Designing a nanobody against an NlpC/P60 domain-containing protein

The target is an NlpC/P60 domain-containing protein, and the sequence used here may be a single domain of it.

Target sequence: MKYDDLLNVPFKKFGRDKSGFDCYGVVMECCKRAGTPLKDLYGGIVDLPAESVNDYISGGLNVRQIEEPKIGALIYSIYHGNTHVGYIVERGKVLHATMDKGVKISPLAVMKPIAYYEVINESDTL

Starting nanobody (VHH) sequence: QVQLQESGGGLVQAGESLRLSCAASGGTISNLPMGWFRQAPGKEREFVASISASGRFTYAMDFVKGRFTISRDNSKNTLYLQMNSLKPEDTAVYYCAASEYPFMNTNEEFYDYWGQGTQVTVSS

Here is the predicted structure of the unmutated complex.
């Protein structure tokens, strides 16, 4: 999907459009553009049990954990002490919203992901 | 509206331990990331540690890492800070805080509910 127009959009708590994004909001926009919409889990943190995808699905979030990064996958990390999500836009490149510089690209290795997820099409599952 | 009350502070000798509690009332904290902050005399309030809503993820500043452990019991609507190997430099008022923003954060501006604080004094 194309993402160049998302770069440098400022950070905004609960932001969901180009007037400002938070980390979840820009990931939602990427998923929407990719044709696999991510549900807005506005009141919850993406707190995954290490061993179970089913807890996410039961909690209403349409993702499942995957073992290896791929283009279009989500990452979950602790970024500068904050729980944080990003979108893999290209091999080794993560698009994410940061408080200090807005939406930017960072190397996947620098993000030190603790988990990867793919978006599940709700029509194809439970 | 959520109201927070810290307890467990006091006067201790260097090297001793304390456990702080933060009881929530007027609402549940189970969906809220939470944190501990502290303010020493004449200093600005500073971040100590945070915990995700489920309690699965935590982060602590380097100056307390390995000594302080943040935890929560959502069934008791309570946040904890276990403080081991206390030093005189840990002397401060300790505040618990909760955030309506769903991501765990080190910046106090993201926290919406604050306790009144509990004094911890560590003598040498």
């Amino acid at each position: 999907m194309k993402y160049d127009d998302l770069l440098n959009v400022p950070f905004k708590k609960f932001g969901r459009d180009k007037s400002g994004f938070d980390c979840y909001g820009v990931v939602m926009e990427c998923c929407k553009r990719a044709g696999t919409p991510l549900k807005d889990l506005y009141g919850g943190i993406v707190d995954l049990p290490a061993e179970s995808v089913n807890d996410y699905i039961s909690g209403g979030l349409n993702v499942r954990q995957i073992e290896e990064p791929k283009i279009g996958a989500l990452i979950y990390s602790i970024y500068h002490g904050n729980t944080h999500v990003g979108y893999i836009v290209e091999r080794g490149k993560v698009l994410h919203a940061t408080m200090d510089k807005g939406v930017k690209i960072s190397p996947l290795a620098v993000m030190k992901p603790i988990a990867y997820y793919e978006v599940i099409n709700e029509s194809d599952t439970l | 509206q959520v109201q927070l009350q810290e307890s467990g502070g006091g006067l201790v000798q260097a090297g001793e331990s304390l456990r702080l509690s933060c009881a929530a009332s007027g609402g549940t904290i189970s969906n809220l990331p939470m944190g501990w902050f502290r303010q020493a005399p004449g200093k600005e309030r500073e971040f100590v540690a945070s915990i995700s809503a489920s309690g699965r993820f935590t982060y602590a500043m380097d100056f307390v890492k390995g000594r302080f452990t943040i935890s929560r019991d959502n069934s008791k609507n309570t946040l904890y800070l276990q403080m081991n190997s206390l030093k005189p430099e840990d002397t401060a008022v300790y505040y618990c805080a909760a955030s309506e923003y769903p991501f765990m954060n080190t910046n106090e501006e993201f926290y919406d509910y604050w306790g009144q604080g509990t004094q911890v004094t560590v003598s040498s």

The site on the target includes loop residues such as Phe11, Lys13, Phe14, Asp22, Asp47 and Gly81, the helical residues Cys23 and Tyr24, and a strand running through Asn82, Thr83 and Val85. Numbering is sequential along each chain and follows no antibody scheme.

Every structure and outcome below is computed, not measured. Each step mutates the best binder so far, called the reference, which at first is the starting nanobody.

Step 1. The binder's Tyr59, in CDR2, rests against target Gly81. Its Tyr101, in CDR3, contacts target Lys13, Phe14 and Asp22 and hydrogen-bonds to Asp22. What do Tyr59→Val and Tyr101→Phe do together? Result: The pair is computed to be unfavorable. Val59 still meets Gly81, and Phe101 adds target Tyr42 but cannot form the hydrogen bond. Binder Pro102 leaves Phe14, while binder Asp112 gains a salt bridge to Lys13. The missing hydroxyl at 101 is a plausible cost, though either mutation could be responsible.

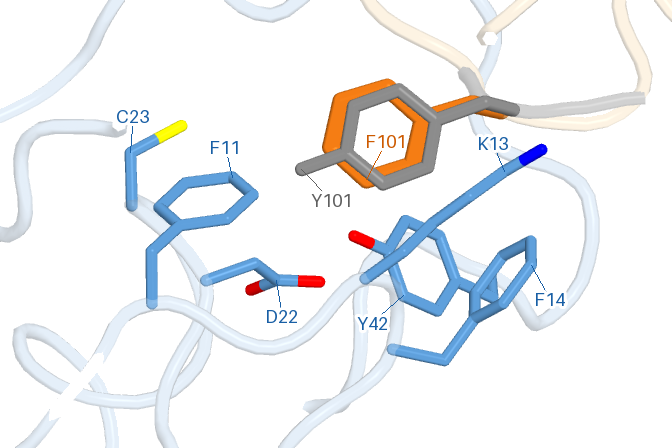
Tyr101→Phe near target Lys13, Phe14, Asp22 and Tyr42, with the old side chain gray, the new one orange and target residues blue. The close-ups each come from a single predicted structure, whose polar contacts are dashed; a bond that most other predictions lack is treated as absent in the text.

Step 2. In CDR2, Ser52 hydrogen-bonds to target Asp47, and Tyr59 touches target Gly81. How does Ser52→Tyr fare alongside Tyr59→Phe? Result: This combination is computed to be strongly unfavorable. Phe59 stays on Gly81, but Tyr52 finds no lasting partner. The binder also loses Ser54's backbone bond to Asp47 and its contacts with target Ile114 and Val85. A bulky ring replacing a small serine may displace the loop, although the two mutations are not separated.

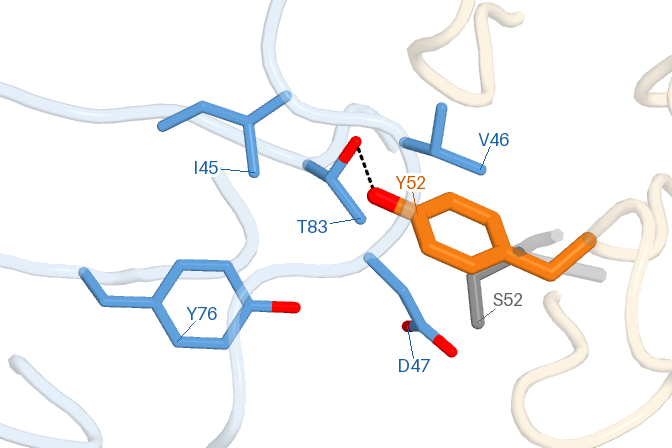
Ser52→Tyr with target Ile45, Val46, Asp47, Tyr76 and Thr83.

Step 3. Arg56 in CDR2 hydrogen-bonds to the backbone of target Leu48, while Phe110 in CDR3 lies against target Phe11, Lys13 and Met99. What follows from Arg56→Phe with Phe110→Asp? Result: The change is computed to be unfavorable. Phe56 trades the hydrogen bond for contact with target Pro49. Asp110 forms a salt bridge with Lys13 but gives up Phe11 and Met99. The new charge pair apparently cannot repay the combined losses.

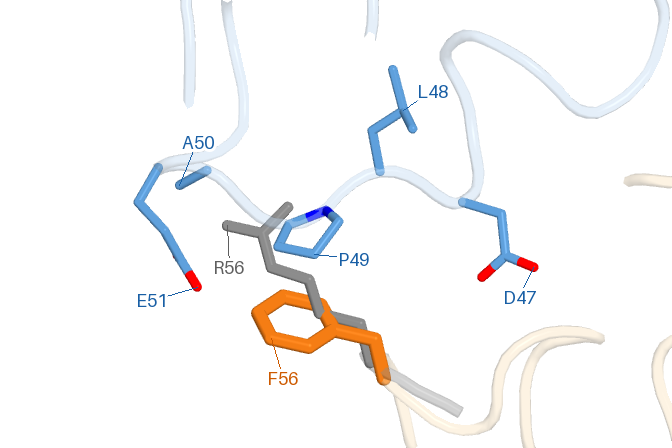
Arg56→Phe beside the target stretch from Asp47 to Glu51.

Step 4. In CDR3, Tyr101 bonds to target Asp22, and Phe103 sits among target Cys23, Tyr24, Thr83 and Val85. What happens with Tyr101→Met and Phe103→Ile? Result: Replacing both rings is computed to be unfavorable. Met101 touches more of the target, adding Phe11 and Tyr42, but makes no hydrogen bond. Ile103 reaches only target Ile45 and Thr83, and neighboring contacts rearrange. One or both sites probably suit a flat aromatic ring better than an aliphatic chain.

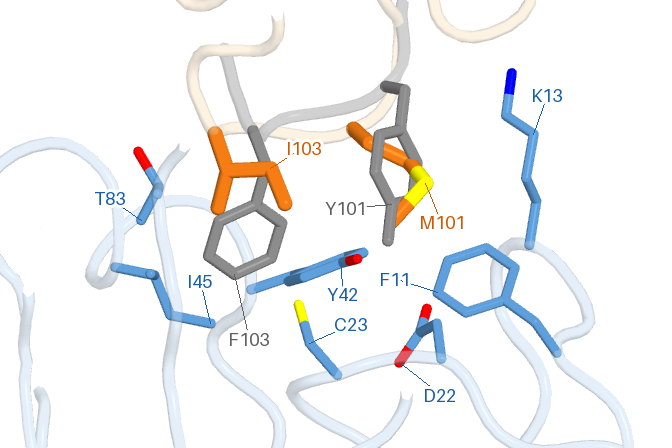
Tyr101→Met and Phe103→Ile with target Lys13, Asp22, Cys23, Ile45 and Thr83.

Step 5. Met104 in CDR3 leans on target Thr83 and hydrogen-bonds to it through the backbone. What is the effect of Met104→Gln? Result: It is computed to be unfavorable. Gln104 keeps all these interactions, and CDR2 even gains contacts with target Leu48 and Pro49. The contacts do not explain the outcome, though a polar amide may be costlier to withdraw from water than methionine.

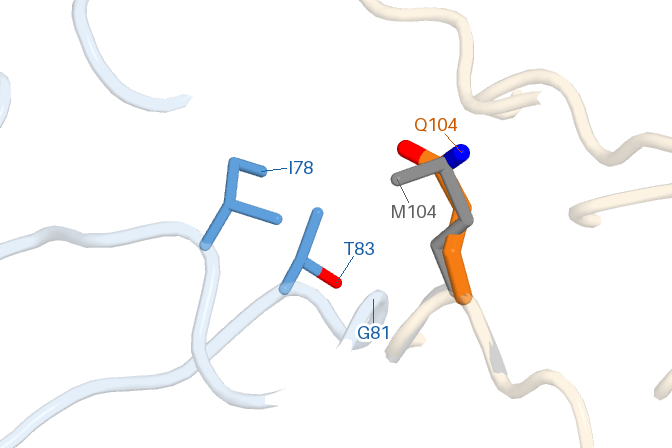
Met104→Gln near target Ile78, Gly81 and Thr83.

Step 6. Ala53 in CDR2 only grazes target Asp47. How does Ala53→His compare with the reference? Result: The mutation is computed to be neutral and is not kept. His53 brushes target Leu48 and Pro49, and binder Ser54 loses its backbone bond to Asp47. Position 53 seems too peripheral for either side chain to contribute much.

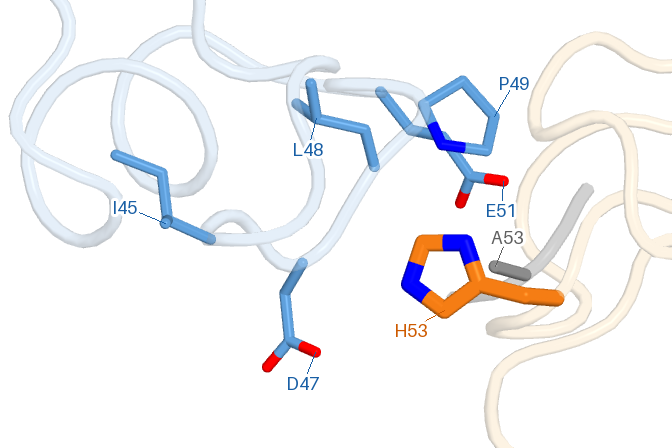
Ala53→His with target Asp47, Leu48 and Pro49.

Step 7. Ser54 in CDR2 touches target Asp47 and hydrogen-bonds to it through both side chain and backbone. What does Ser54→Arg do? Result: The computed effect is neutral, so the reference stands. Arg54 retains the contact and backbone bond but forms no salt bridge. A new backbone bond from binder Ala53 to Asp47 may offset the lost hydroxyl.

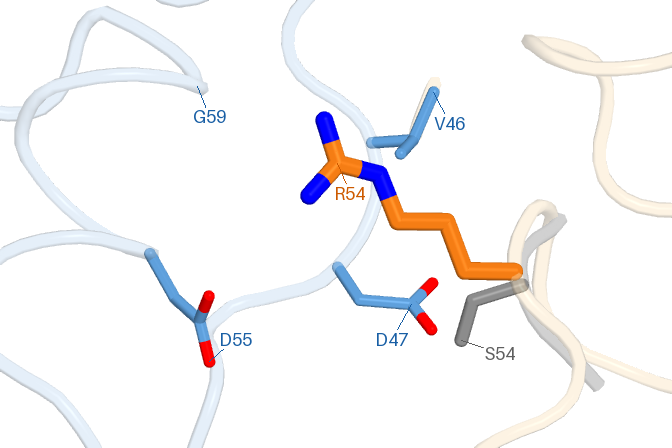
Ser54→Arg near target Val46, Asp47, Asp55 and Gly59.

Step 8. What if the same serine, with its bonds to target Asp47, undergoes Ser54→Asn? Result: This too is computed to be neutral and is set aside. The new asparagine lets go of Asp47 and only skims the target's own Asn54. The serine's hydrogen bonds therefore appear dispensable, perhaps because water can replace them.

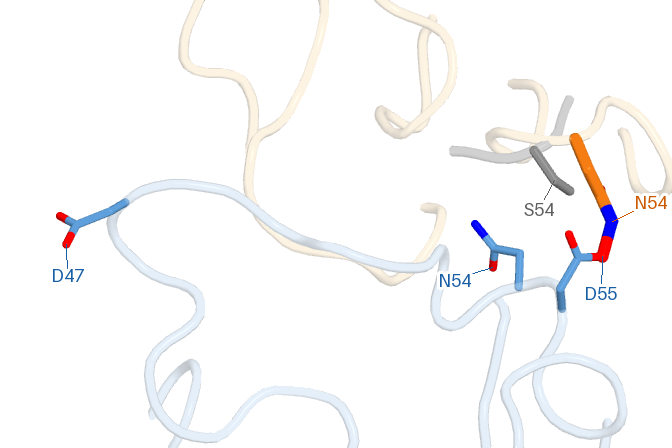
Binder Ser54→Asn with target Asp47, Asn54 and Asp55.

Step 9. Glu100 in CDR3 makes glancing contact with target Phe14. How does Glu100→Val fare? Result: It is computed to be about level with the reference, which stays. Val100 is just as marginal, yet the binder shifts position: its Ser52 and Ser54 release target Asp47, while its Arg56 gains a salt bridge to target Asp55. These changes may roughly cancel.

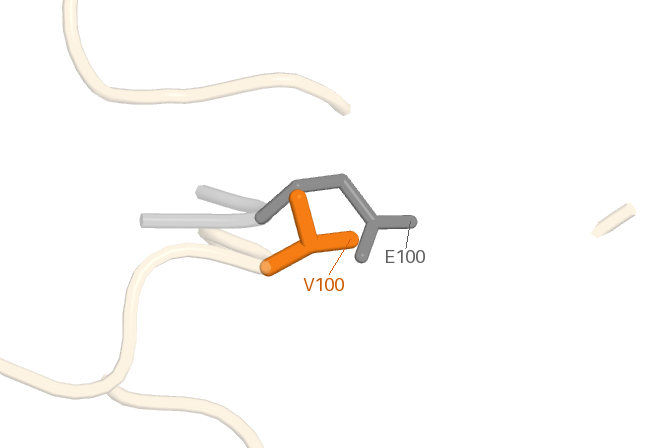
Glu100→Val, with no target residue near enough to draw.

Step 10. The ring of binder Phe110 contacts target Phe11, Lys13 and Met99. What comes of Phe110→Lys? Result: The mutation is computed to be strongly unfavorable, and the binder can no longer be placed reliably on the target. A likely reason is that lysine removes nonpolar packing while bringing a positive charge close to Lys13.

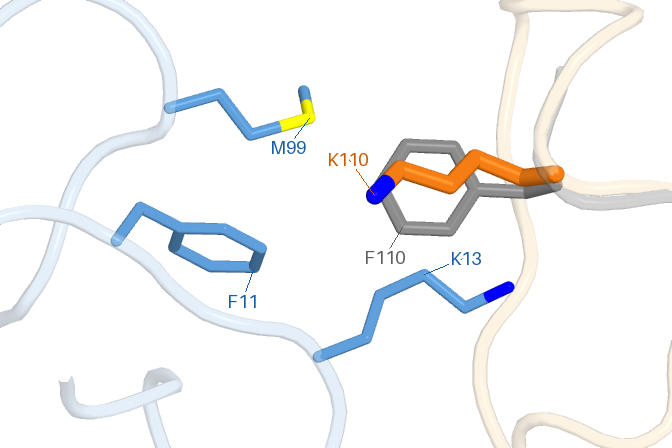
Phe110→Lys overlaid on the reference pose, with target Phe11, Lys13 and Met99.

Step 11. Tyr59 in CDR2 and Thr106 in CDR3 both touch target Gly81, and the Thr106 backbone bonds to target Asn82. What do Tyr59→Ile and Thr106→Glu produce? Result: Together they are computed to be strongly unfavorable, leaving no trustworthy model of the complex. A branched chain at 59 or a longer, charged one at 106 may fit poorly around Gly81, but neither can be singled out.

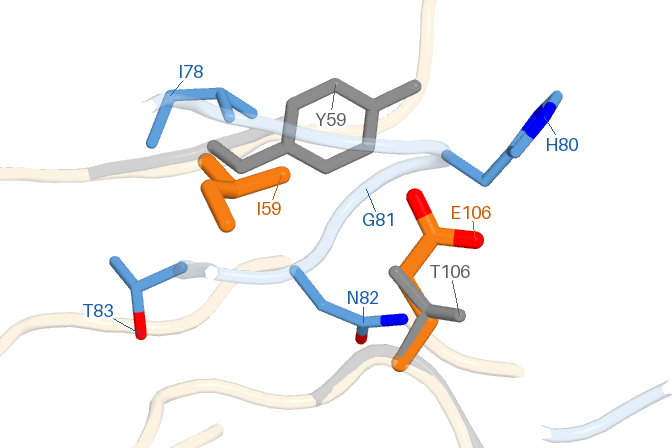
Tyr59→Ile and Thr106→Glu around target His80, Gly81 and Asn82.

Step 12. In CDR2, Ser54 bonds to target Asp47 and Tyr59 lies on target Gly81. What is the outcome of Ser54→Gly with Tyr59→Ser? Result: The pair is computed to be favorable, and both mutations enter the reference. Gly54 preserves the backbone bond to Asp47. Ser59 still touches Gly81 and now hydrogen-bonds to its backbone. A short hydroxyl side chain plausibly suits the accessible backbone of a glycine, though Gly54 may also contribute.

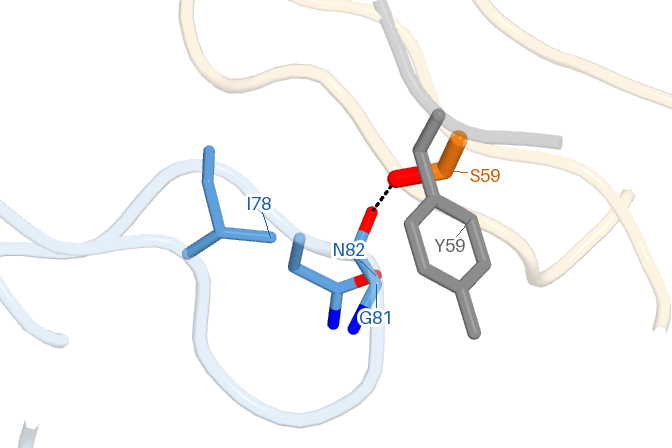
Tyr59→Ser with target Ile78, Gly81 and Asn82.

Step 13. Binder Ser59 now contacts and hydrogen-bonds to target Gly81. What does Ser59→Gly do? Result: Removing the side chain is computed to be strongly unfavorable, so serine stays. Gly59 has no consistent contact with the target, and binder Phe57 loses target Thr83. This supports a role for the serine's hydrogen bond, although extra backbone flexibility could also hurt.

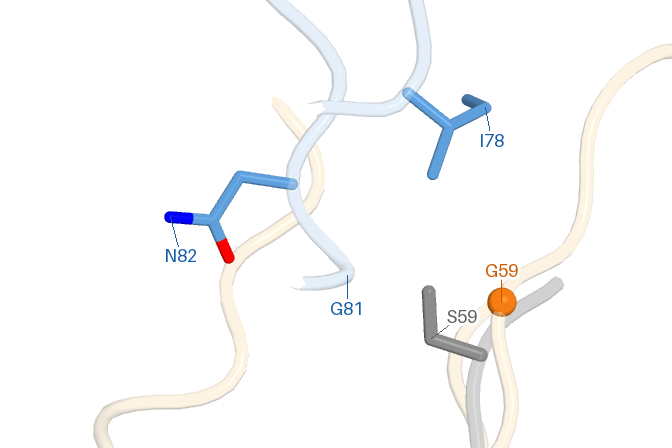
Ser59→Gly beside target Ile78, Gly81 and Asn82.

Step 14. Binder Tyr101 lies against target Lys13 and Phe14 while bonding to target Asp22. How does Tyr101→Asn compare? Result: It is computed to be strongly unfavorable, and no dependable binding geometry emerges. Asparagine can donate hydrogen bonds, but it is probably too short to reproduce tyrosine's reach and packing.

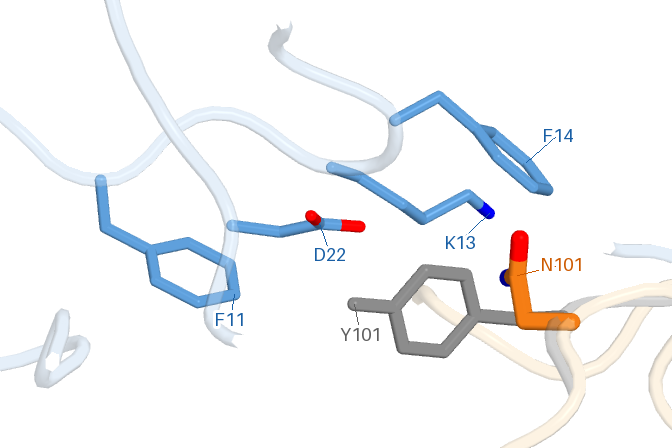
Tyr101→Asn overlaid on the reference pose, with target Phe11, Lys13, Phe14 and Asp22.

Step 15. Asn105 in CDR3 rests against target Asn82. What follows from Asn105→Gln? Result: This mutation is computed to be favorable and is carried forward. Gln105 touches the same residue, so the contacts offer no clear explanation. Its extra methylene may let the amide settle more comfortably.

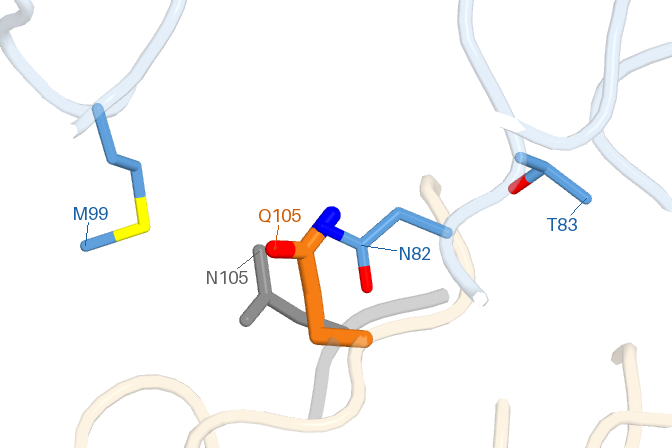
Asn105→Gln near target Asn82, Thr83 and Met99.

Step 16. In the current reference, Phe57 of CDR2 contacts target Tyr76 and Ile114. What is the effect of Phe57→Trp? Result: The larger ring is computed to be neutral, and phenylalanine remains. Trp57 keeps both partners and adds target Ile78 and Thr83. This largely nonpolar patch seems to accept either ring without rewarding the extra surface.

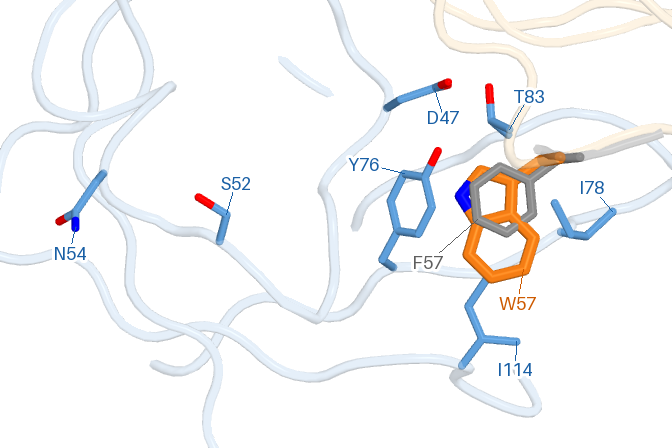
Phe57→Trp with target Tyr76, Ile78, Thr83 and Ile114.

Step 17. Binder Tyr101 still engages target Lys13, Phe14 and Asp22. What happens with Tyr101→Ile? Result: The change is computed to be strongly unfavorable, with the binder's placement left uncertain. Isoleucine has neither ring nor hydroxyl, which suggests that nonpolar bulk alone is insufficient here.

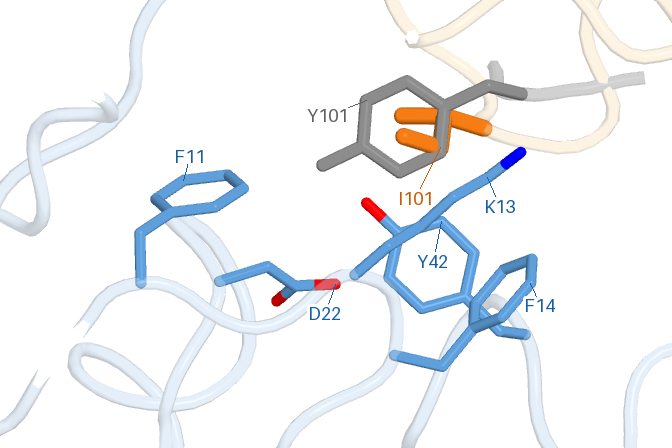
Tyr101→Ile overlaid on the reference pose, with target Lys13, Phe14, Asp22 and Tyr42.

Step 18. Pro33 in CDR1 has no persistent contact with the target. How does Pro33→Asn fare? Result: It is computed to be favorable and joins the reference. Asn33 only brushes target Ile45, too little to account for the gain. Replacing a rigid proline may instead help the nearby loops adjust.

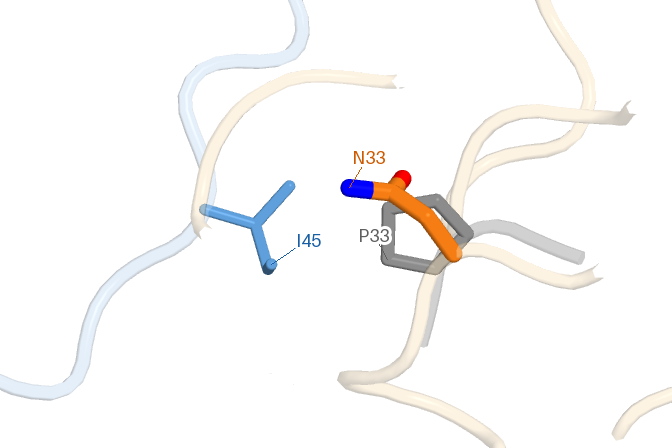
Pro33→Asn with target Ile45.

The best design overall comes from step 18 and carries Pro33→Asn, Ser54→Gly, Tyr59→Ser and Asn105→Gln. It is computed to be far more favorable than the start, with a confidently predicted interface.

Final sequence: QVQLQESGGGLVQAGESLRLSCAASGGTISNLNMGWFRQAPGKEREFVASISAGGRFTSAMDFVKGRFTISRDNSKNTLYLQMNSLKPEDTAVYYCAASEYPFMQTNEEFYDYWGQGTQVTVSS

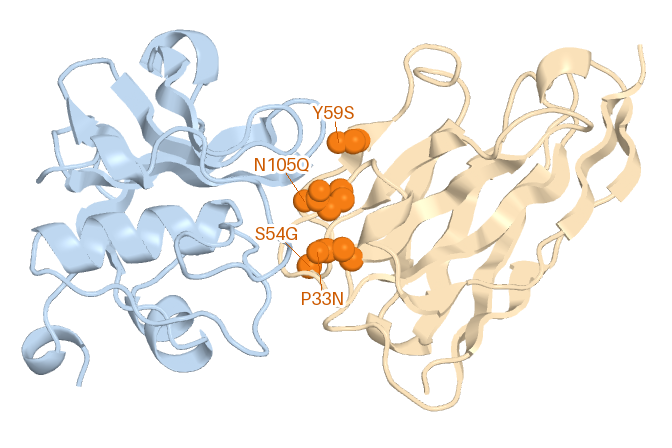
The whole final complex, with the target pale blue, the binder pale orange and side chains that differ from the start as orange spheres.

The predictions favor a binder built around aromatic side chains in CDR3. Tyr101 lies on target Lys13 and Phe14 and hydrogen-bonds to Asp22. Phe103 sits among target Cys23, Tyr24, Leu41, Val46, Thr83 and Val85, although its importance is tested only in a paired mutation. Phe110 covers target Phe11, Lys13 and Met99. Backbone hydrogen bonds from binder Pro102, Met104 and Thr106 fasten the loop to target Val46, Thr83 and Asn82, respectively. Methionine is preferred to glutamine at binder position 104, and glutamine to asparagine at 105.

In CDR2, the predictions favor serine at 59 for the backbone of target Gly81, and accept phenylalanine or tryptophan at 57 against target Tyr76 and Ile114. Binder Gly54 and Arg56 hydrogen-bond to the target loop around Asp47. Binder positions 53, 54 and 100 tolerate the substitutions tried, and asparagine is preferred to proline at 33.

The predictions argue against replacing the CDR3 aromatics with charged, small polar or aliphatic residues, and against removing the side chain of Ser59. Bulk at binder position 52, phenylalanine at 56 and negative charge at 106 also call for caution, though each is seen only alongside another mutation.